Designing a small protein binder to a bacterial regulator

The target is a putative transcriptional regulator from Lacticaseibacillus paracasei.

Target sequence: MNERVLGHFLRYKRTHADRAKFDVPDIKHRTPGLTRDEVATLANVSTDWYTRIEQGRTGVSASADVLRDLCKTLKLNQAETNYIFNLAEEIPPTTDQSTSYDSVQRFVDEQMPNPAFALDQNLTVVAANKMYTAILWQLF

Starting binder sequence: SRLSLETLRRGAQTIGDISYAQGGYLSPAEERVAEILIRQLKKRPDSDLAKFLVEELERYLREARANRQ

Backbone model:
Amino acid sequence: MNERVLGHFLRYKRTHADRAKFDVPDIKHRTPGLTRDEVATLANVSTDWYTRIEQGRTGVSASADVLRDLCKTLKLNQAETNYIFNLAEEIPPTTDQSTSYDSVQRFVDEQMPNPAFALDQNLTVVAANKMYTAILWQLF
Amino acid sequence: SRLSLETLRRGAQTIGDISYAQGGYLSPAEERVAEILIRQLKKRPDSDLAKFLVEELERYLREARANRQ
């Protein structure tokens, strides 16, 4: 499941990339964004391997170092990079000491399957595990 | 009130995990949550991640509605 979503996201970023921002040939009438060959070349991986990753094939894995290189190659921001690493079940390269939202969200998630959410002192929703809780909150 | 992008991302991933675990089904309550997530994510038109998550959630909803029949 996560391999498929990871592959879909990589494809999304590749096909929506602005070619002008990358060191690639100016080729007219191409499919939008970068080709798989171009990403593989820029990331210093084989095209065959990259294609398998995009397809979400089981048994094909990427090390944290390779994932970091892919994220840099595609010019992903921090949120996108964190997403990729979460899908691959790897530790993201950014070394923030703590992510306070992760701790609150993990606690709320541990209440599954029960609806749960957390509010700060200003009654702002800062975490929700089951979107049922978010629905109920919105209804009131 | 606006939920953070990280909260919305976690919600979308949770809906996807539920859909996968349930064989492409979502309860009516889970579908309603997915719809709320989509509305919130659309408030960030400048975020590629938000746009991608909308597409994923819409796919989960289409599958769930098809499976209900």
């Amino acid at each position: 499941m996560n391999e498929r979503v990871l592959g879909h996201f990589l494809r999304y970023k590749r096909t929506h990339a602005d070619r002008a921002k990358f060191d690639v040939p100016d080729i007219k009438h191409r499919t939008p964004g970068l080709t798989r060959d171009e990403v593989a070349t820029l990331a210093n991986v084989s095209t065959d391997w990259y294609t398998r990753i995009e397809q979400g094939r089981t048994g094909v894995s990427a090390s944290a170092d390779v994932l970091r290189d892919l994220c840099k190659t595609l010019k992903l921001n921090q949120a996108e990079t964190n997403y990729i690493f979460n899908l691959a079940e790897e530790i993201p390269p950014t070394t923030d000491q703590s992510t306070s939202y992760d701790s609150v969200q993990r606690f709320v998630d541990e209440q599954m399957p029960n609806p749960a959410f957390a509010l700060d002192q200003n009654l702002t929703v800062v975490a929700a595990n089951k979107m049922y809780t978010a629905i109920l909150w919105q209804l009131f | 009130s606006r939920l953070s992008l990280e909260t919305l991302r976690r919600g979308a991933q949770t809906i996807g995990d539920i859909s996968y675990a349930q064989g492409g089904y979502l309860s009516p309550a889970e579908e309603r949550v997915a719809e709320i997530l989509i509305r919130q994510l659309k408030k960030r038109p400048d975020s590629d991640l938000a746009k991608f998550l909308v597409e994923e959630l819409e796919r989960y909803l289409r599958e769930a509605r098809a499976n209900r029949q």

All structures and effects on binding described here are computed estimates, and none has been tested by experiment.

1. What is the predicted effect on binding of changing the binder's Glu6 to Asp, Thr7 to Ser, Thr14 to Val and Asp48 to Met? Result: Negative. Asp48, in the third helix, forms a salt bridge with target Lys13. Methionine rests against target Tyr12, Lys13 and His16 but cannot pair charges. That loss may outweigh Val14's new contact with target Leu119, though the changes are not separated. The starting design remains the parent sequence.

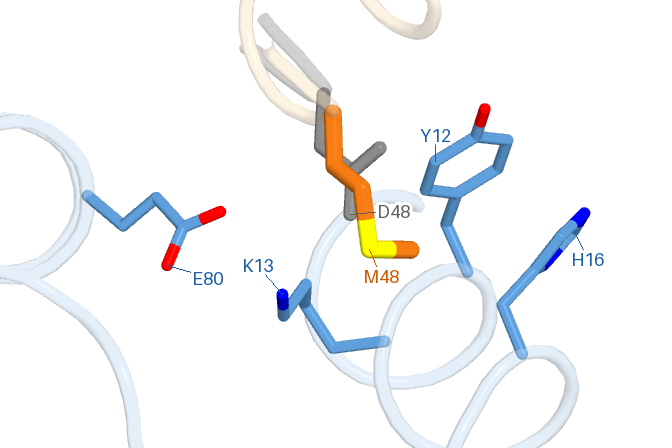
Asp48 to Met beside target Tyr12, Lys13, His16 and Glu80, with the old side chain gray, the new one orange and target residues blue. In every panel, a dashed line is a polar contact in that particular model; the text goes by what most predictions agree on, which may be fewer bonds.

2. Is the variant with Leu3 to Met, Arg10 to Gln, Tyr20 to Ala and Asp48 to Ala predicted to be affinity-enhancing, affinity-reducing or neutral? Result: Strongly affinity-reducing. No reliable complex emerges. In the parent sequence, Arg10 lies against target Gln105, Tyr20 against target Met1, and Asp48 pairs with target Lys13. The alanines remove both a ring and a salt bridge, which may be too much at once.

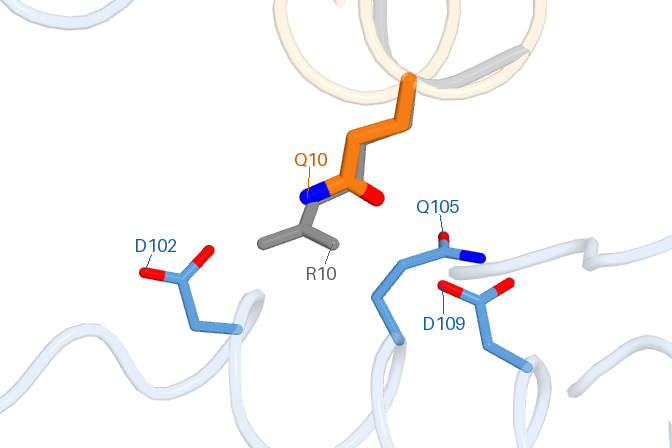
Arg10 to Gln, overlaid on the earlier pose, with target Asp102, Gln105 and Asp109.

3. Should Arg10 to Lys, Lys51 to Asp and Tyr60 to Phe be considered a predicted downgrade from the parent sequence? Result: Yes, a large downgrade. The binder has no dependable placement. Lys10 keeps the positive charge, and Phe60 keeps the ring that meets target Met1, while Asp51 reverses a charge at the edge of target Tyr12. The old contacts do not reveal which matters.

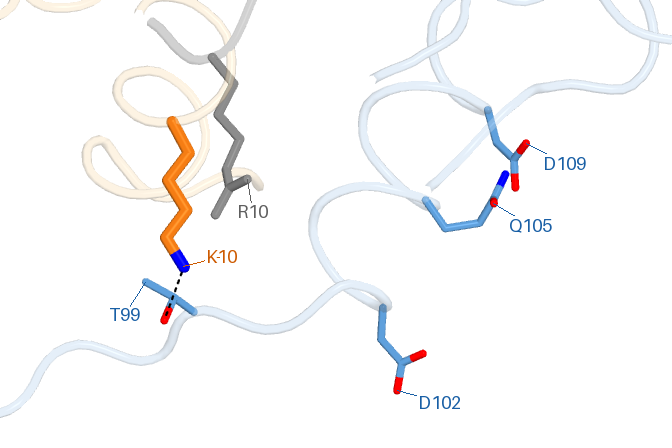
Arg10 to Lys with target Thr99, Asp102, Gln105 and Asp109.

4. How do Arg2 to Met, Ile36 to Thr, Arg44 to Tyr and Glu55 to Gln change predicted affinity? Result: They probably raise it. The binder repositions, yet residues 2, 36 and 44 make no lasting target contact before or after, and Gln55 touches target Tyr12 more lightly than glutamate did. The contacts leave the gain unexplained. All four changes enter the parent sequence.

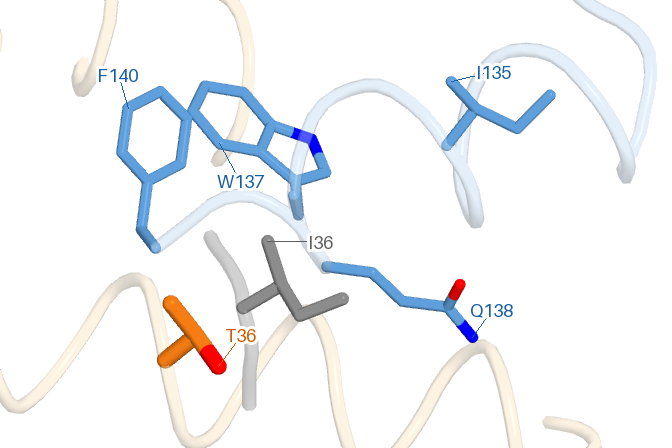
Ile36 to Thr with target Ile135, Trp137, Gln138 and Phe140.

5. What do Gln13 to Glu, Glu56 to Ile and Arg59 to Lys do to predicted binding? Result: The effect is strongly negative. No trustworthy pose is found. Gln13, in the first helix, grazes target Asn2, Tyr83, Asn86 and Leu87, and Glu56 grazes target Val5 and His8. A charge against those uncharged neighbours of residue 13 could be costly, but the other changes may contribute.

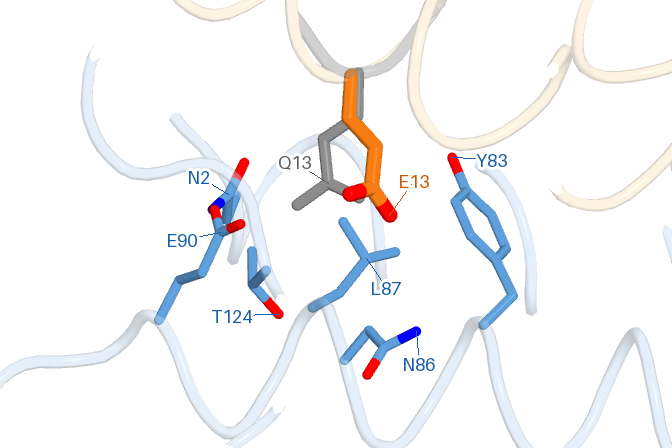
Gln13 to Glu, overlaid on the earlier pose, with target Asn2, Tyr83, Asn86 and Leu87.

6. How would you classify the predicted effect of Asp17 to Pro? Result: Strongly affinity-reducing. The complex can no longer be modelled with confidence, even though proline removes a negative charge close to target Glu90. Residue 17 sits within the first helix, and proline lacks the backbone hydrogen a helix needs, so distortion is the likely cause.

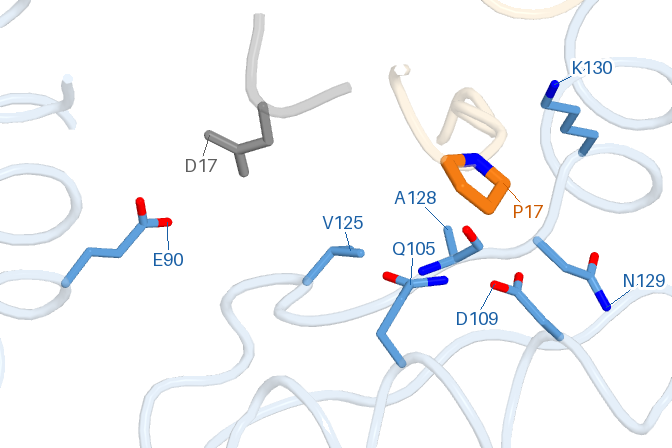
Asp17 to Pro, overlaid on the earlier pose, with target Glu90, Gln105 and Asp109.

7. Is the variant with Ser1 to Ala, Arg9 to Leu, Leu37 to Val and Lys51 to Arg a predicted downgrade? Result: Yes, a downgrade. Leu9 meets target Tyr83 as arginine did, Arg51 still just brushes target Tyr12, and residues 1 and 37 stay out of contact. The binder moves, perhaps because branched leucine fits awkwardly against Tyr83, but these similar contacts settle nothing.

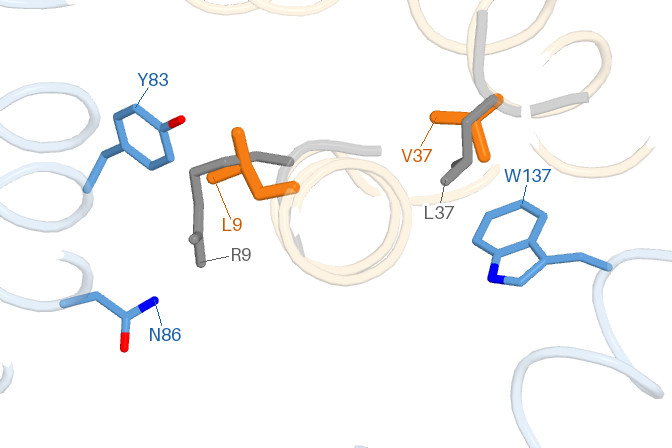
Arg9 to Leu and Leu37 to Val with target Tyr83, Asn86 and Trp137.

8. How does Ile18 to Leu change predicted affinity? Result: It probably leaves it unchanged. Neither hydrophobic side chain holds a contact with the target from this first-helix position. The binder shifts and Gln55 settles against target Tyr12, without evident benefit. The parent sequence stays.

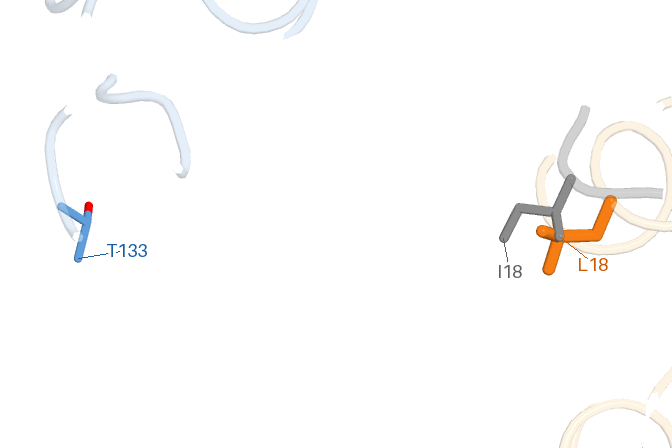
Ile18 to Leu with target Thr133.

9. What is the predicted effect of Asp17 to Gln? Result: Neutral. Glutamine suits a helix, removes the like-charge pairing with target Glu90 and lightly touches target Asn2. Relieving that repulsion seems to be worth little here, and the change is not kept.

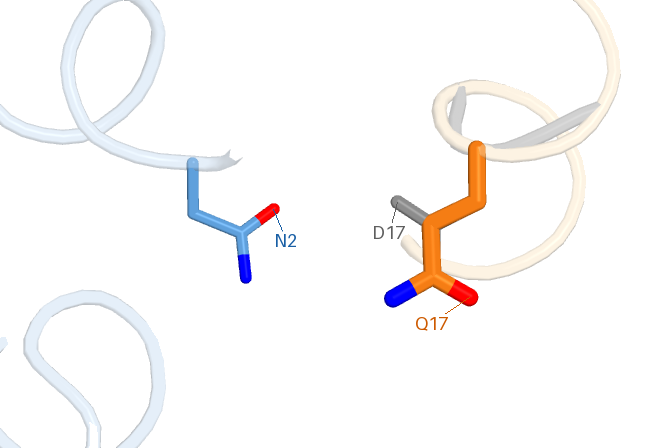
Asp17 to Gln, with the old binder overlaid on the new pose, beside target Asn2.

10. Would Gln22 to Phe, Glu30 to Leu and Arg59 to Lys be expected to enhance affinity, reduce it or be neutral? Result: Affinity-reducing. Lys59 skims target His8, where arginine lay near the similarly charged target Arg4. Residues 22 and 30 make no stable target contact in either form, so their new hydrophobic surface finds no partner there, a possible liability.

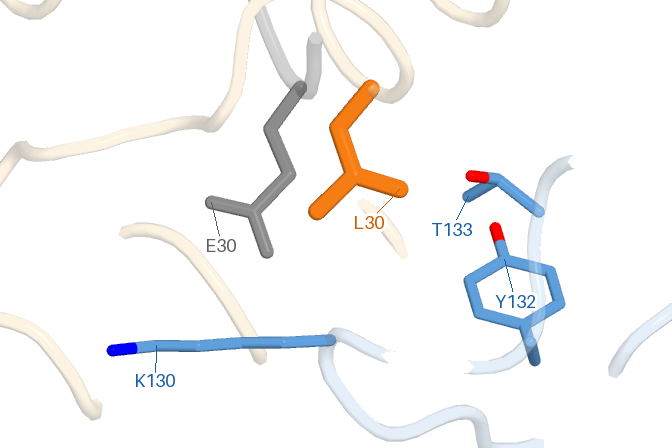
Glu30 to Leu with target Lys130, Tyr132 and Thr133.

11. Do Thr7 to Ala, Asp17 to Gln and Val33 to Ile amount to a predicted downgrade? Result: No, essentially a lateral move. In a shifted pose, Gln17 lies against target Leu123, Ile33 reaches from the second helix to target Leu136, and Gln55 meets target Tyr12. Ala7 stays clear. Added contacts bring no net gain, and the parent sequence stands.

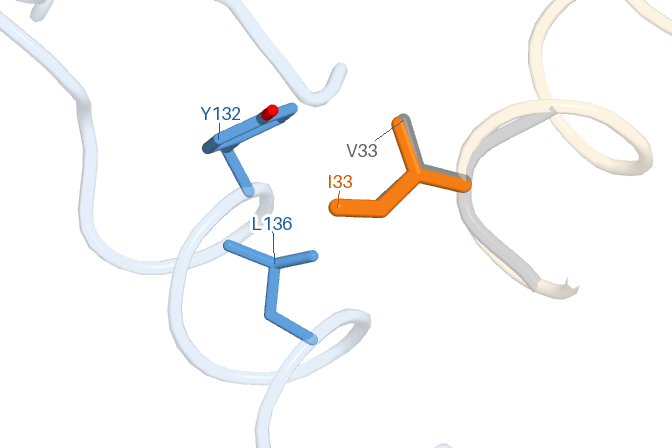
Val33 to Ile, with the old binder overlaid on the new pose, beside target Tyr132 and Leu136.

12. How does Arg9 to Ala change predicted affinity? Result: It probably raises it. Alanine keeps the contact with target Tyr83, while the binder shifts and Leu49 gains a contact with target Glu80. A small, helix-favoring side chain plausibly lets the helices seat better around the tyrosine than arginine or leucine does. Ala9 joins the parent sequence.

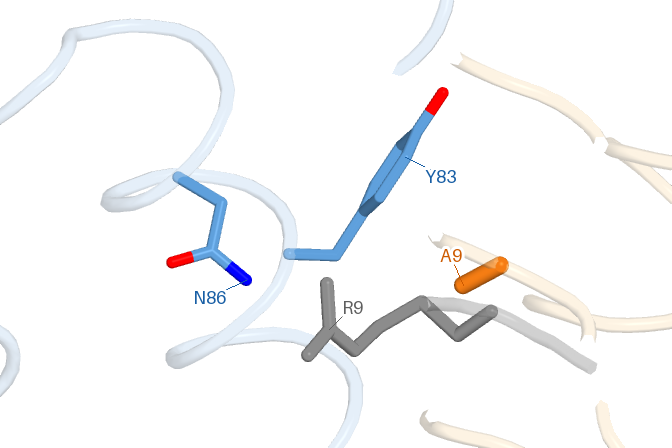
Arg9 to Ala with target Tyr83 and Asn86.

13. What is the predicted effect of Glu6 to Phe, Ile15 to Val and Glu56 to Lys? Result: Strongly negative. No convincing complex forms. Residues 6 and 15 had no persistent target contact, and Glu56 only skirted target Val5 and His8. The charge reversal or a disturbed first helix could be responsible, but the contacts cannot tell us.

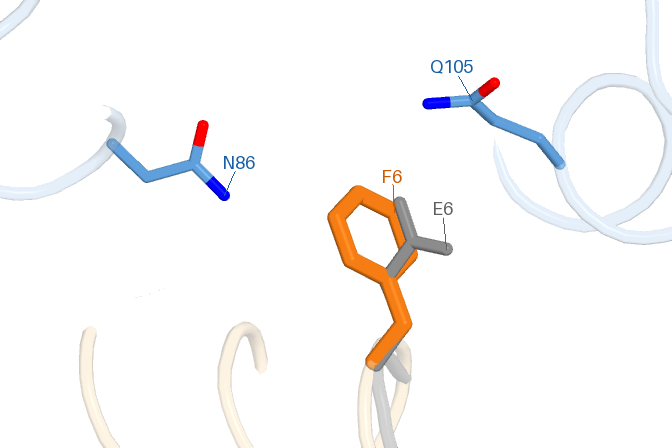
Glu6 to Phe, overlaid on the earlier pose, with target Asn86 and Gln105.

14. Where would you class Ile18 to Leu, Leu37 to Met and Phe52 to Glu in predicted affinity? Result: Strongly affinity-reducing. The binder loses any well-defined placement. Phe52, in the third helix, nestles among target Val5, His8, Phe9, Tyr12 and Tyr83, and glutamate would put a charge in that largely aromatic patch. It is the main suspect, since Leu18 alone was neutral and residue 37 made no contact, though it is not tested alone.

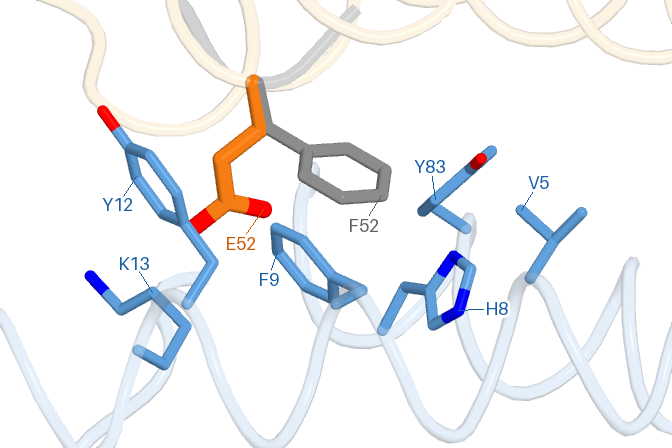
Phe52 to Glu, overlaid on the earlier pose, with target Val5, His8, Phe9, Tyr12 and Tyr83.

15. Should Ala9 to Leu, Gln13 to Arg and Val33 to Ile count as a predicted downgrade? Result: Yes, a large downgrade. Leu9 still touches target Tyr83, and Ile33 makes no contact. Residue 13 trades its fit against target Leu87 for a hydrogen bond to the backbone of target Asn86, and Glu56 gains one to target His8. Extra bulk at 9 and 13 may unseat the helix by more than those bonds repay.

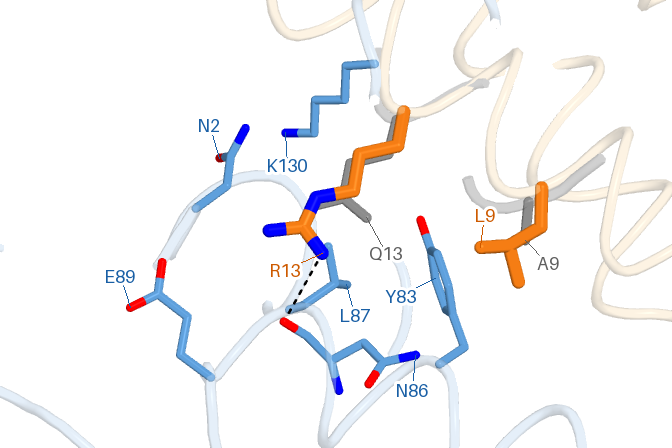
Gln13 to Arg and Ala9 to Leu with target Tyr83, Asn86 and Leu87.

16. How do Leu3 to Ile, Arg10 to Met and Arg32 to Phe change predicted affinity? Result: They probably leave it unchanged. Arg10 now only grazes target Asn86, and methionine gives that up, while residues 3 and 32 stay out of contact. Arginine at 10 appears dispensable in this setting. The parent sequence is retained.

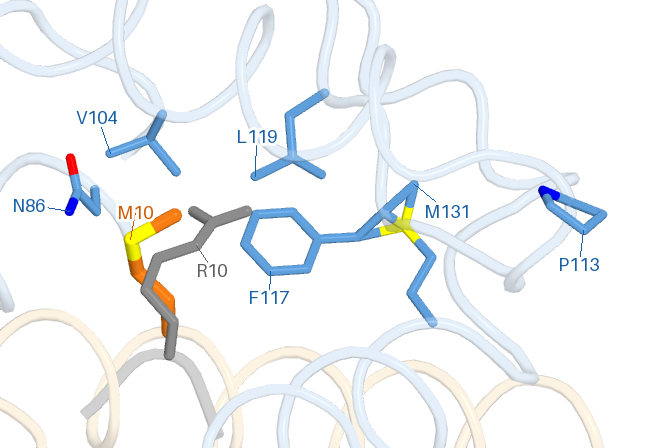
Arg10 to Met with target Asn86, Val104 and Phe117.

17. How do Leu3 to Met, Thr7 to Ala and Asp17 to Gln affect predicted binding? Result: Positively. Asp17 only brushed target Met1 and Asn2, whereas the longer Gln17 hydrogen-bonds to Asn2. The shift also takes Arg59 away from target Arg4, while Met3 and Ala7 hold no steady contact. Gln17 alone was neutral earlier, so the gain may depend on the combination or on Ala9. All three changes are carried forward.

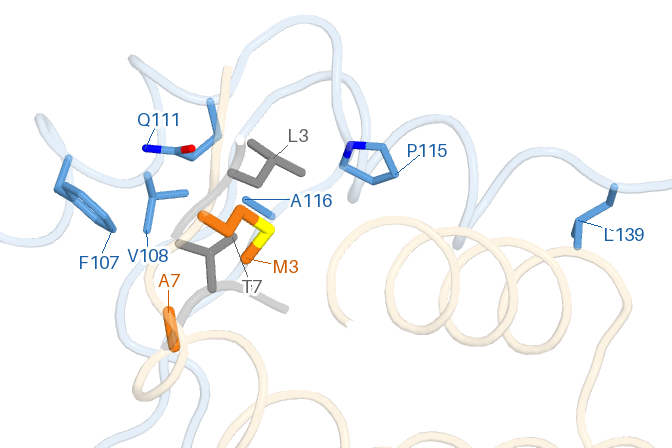
Leu3 to Met and Thr7 to Ala with target Phe107, Val108, Gln111 and Leu139.

18. Is the variant with Thr14 to Glu, Glu30 to Asp and Arg39 to Glu predicted to be affinity-enhancing, affinity-reducing or neutral? Result: Affinity-enhancing. None of the old residues had a steady contact. Now Asp30 lightly touches target Lys130, Glu39 stays clear, and Glu14 sits near target Asp109, an ordinarily unfavorable pairing. The accompanying repositioning may matter more than these contacts. This becomes the parent sequence.

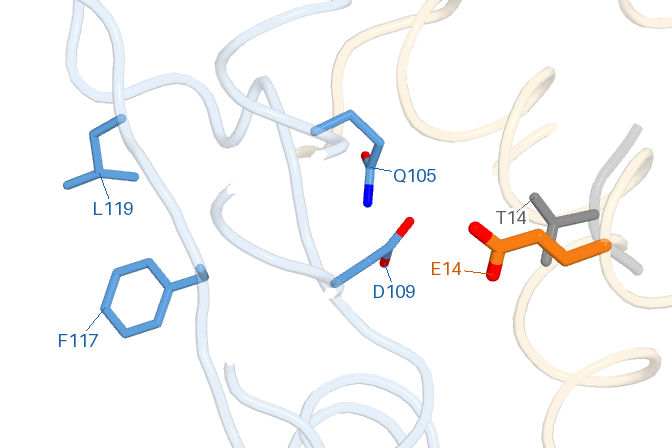
Thr14 to Glu with target Gln105, Asp109, Phe117 and Leu119.

19. Is Arg59 to Glu a predicted downgrade? Result: No, essentially a lateral move. Arginine just reaches target His8 from the third helix, and glutamate makes no lasting contact. This peripheral position seems indifferent to the charge reversal, and the parent sequence is kept.

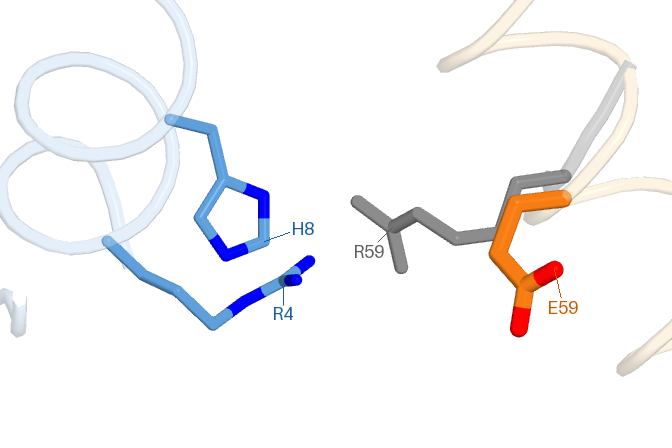
Arg59 to Glu with target Arg4 and His8.

The best design is variant 18, predicted to bind far better than the starting design, with a confidently modelled interface.

Final binder sequence: SMMSLEALARGAQEIGQISYAQGGYLSPADERVAETLIEQLKKYPDSDLAKFLVQELERYLREARANRQ

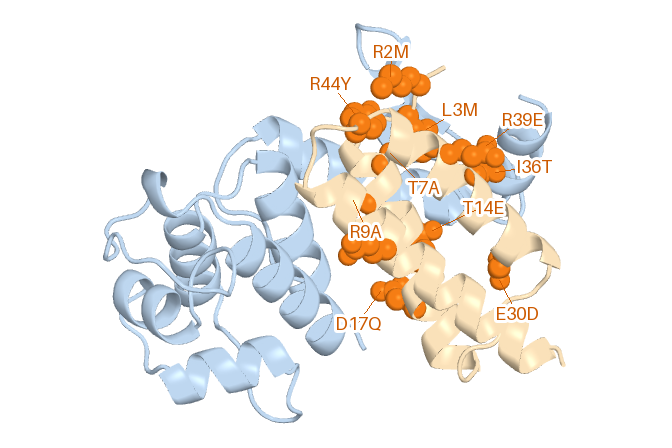
The final complex, with the target pale blue, the binder pale orange and side chains that differ from the start as orange spheres.

What does this target want from a binder? The predictions favor a hydrophobic center on the third helix: aromatic Phe52 among target Val5, His8, Phe9, Tyr12 and Tyr83, with Leu49 and Leu53 also against Tyr83. Beside them, acidic Asp48 pairs with target Lys13. On the first helix, they favor small Ala9 against target Tyr83, the only gain traced to a single change, and uncharged Gln13 against target Leu87.

Around this center, binder Tyr20 and Tyr60 meet target Met1, Met3 and Thr36 meet target Trp137, Ala7 meets target Val126, Arg10 meets target Gln105, and Val33 meets target Thr133. Binder Ser4 hydrogen-bonds to the backbone of target Val125. The separate worth of these contacts is unknown.

The predictions argue against proline at binder position 17. Less directly, since other changes came along, they disfavor a charge at 13 or 52, leucine at 9, and replacing Asp48 or Glu56. They favor keeping the center well seated over simply adding contacts at its edges.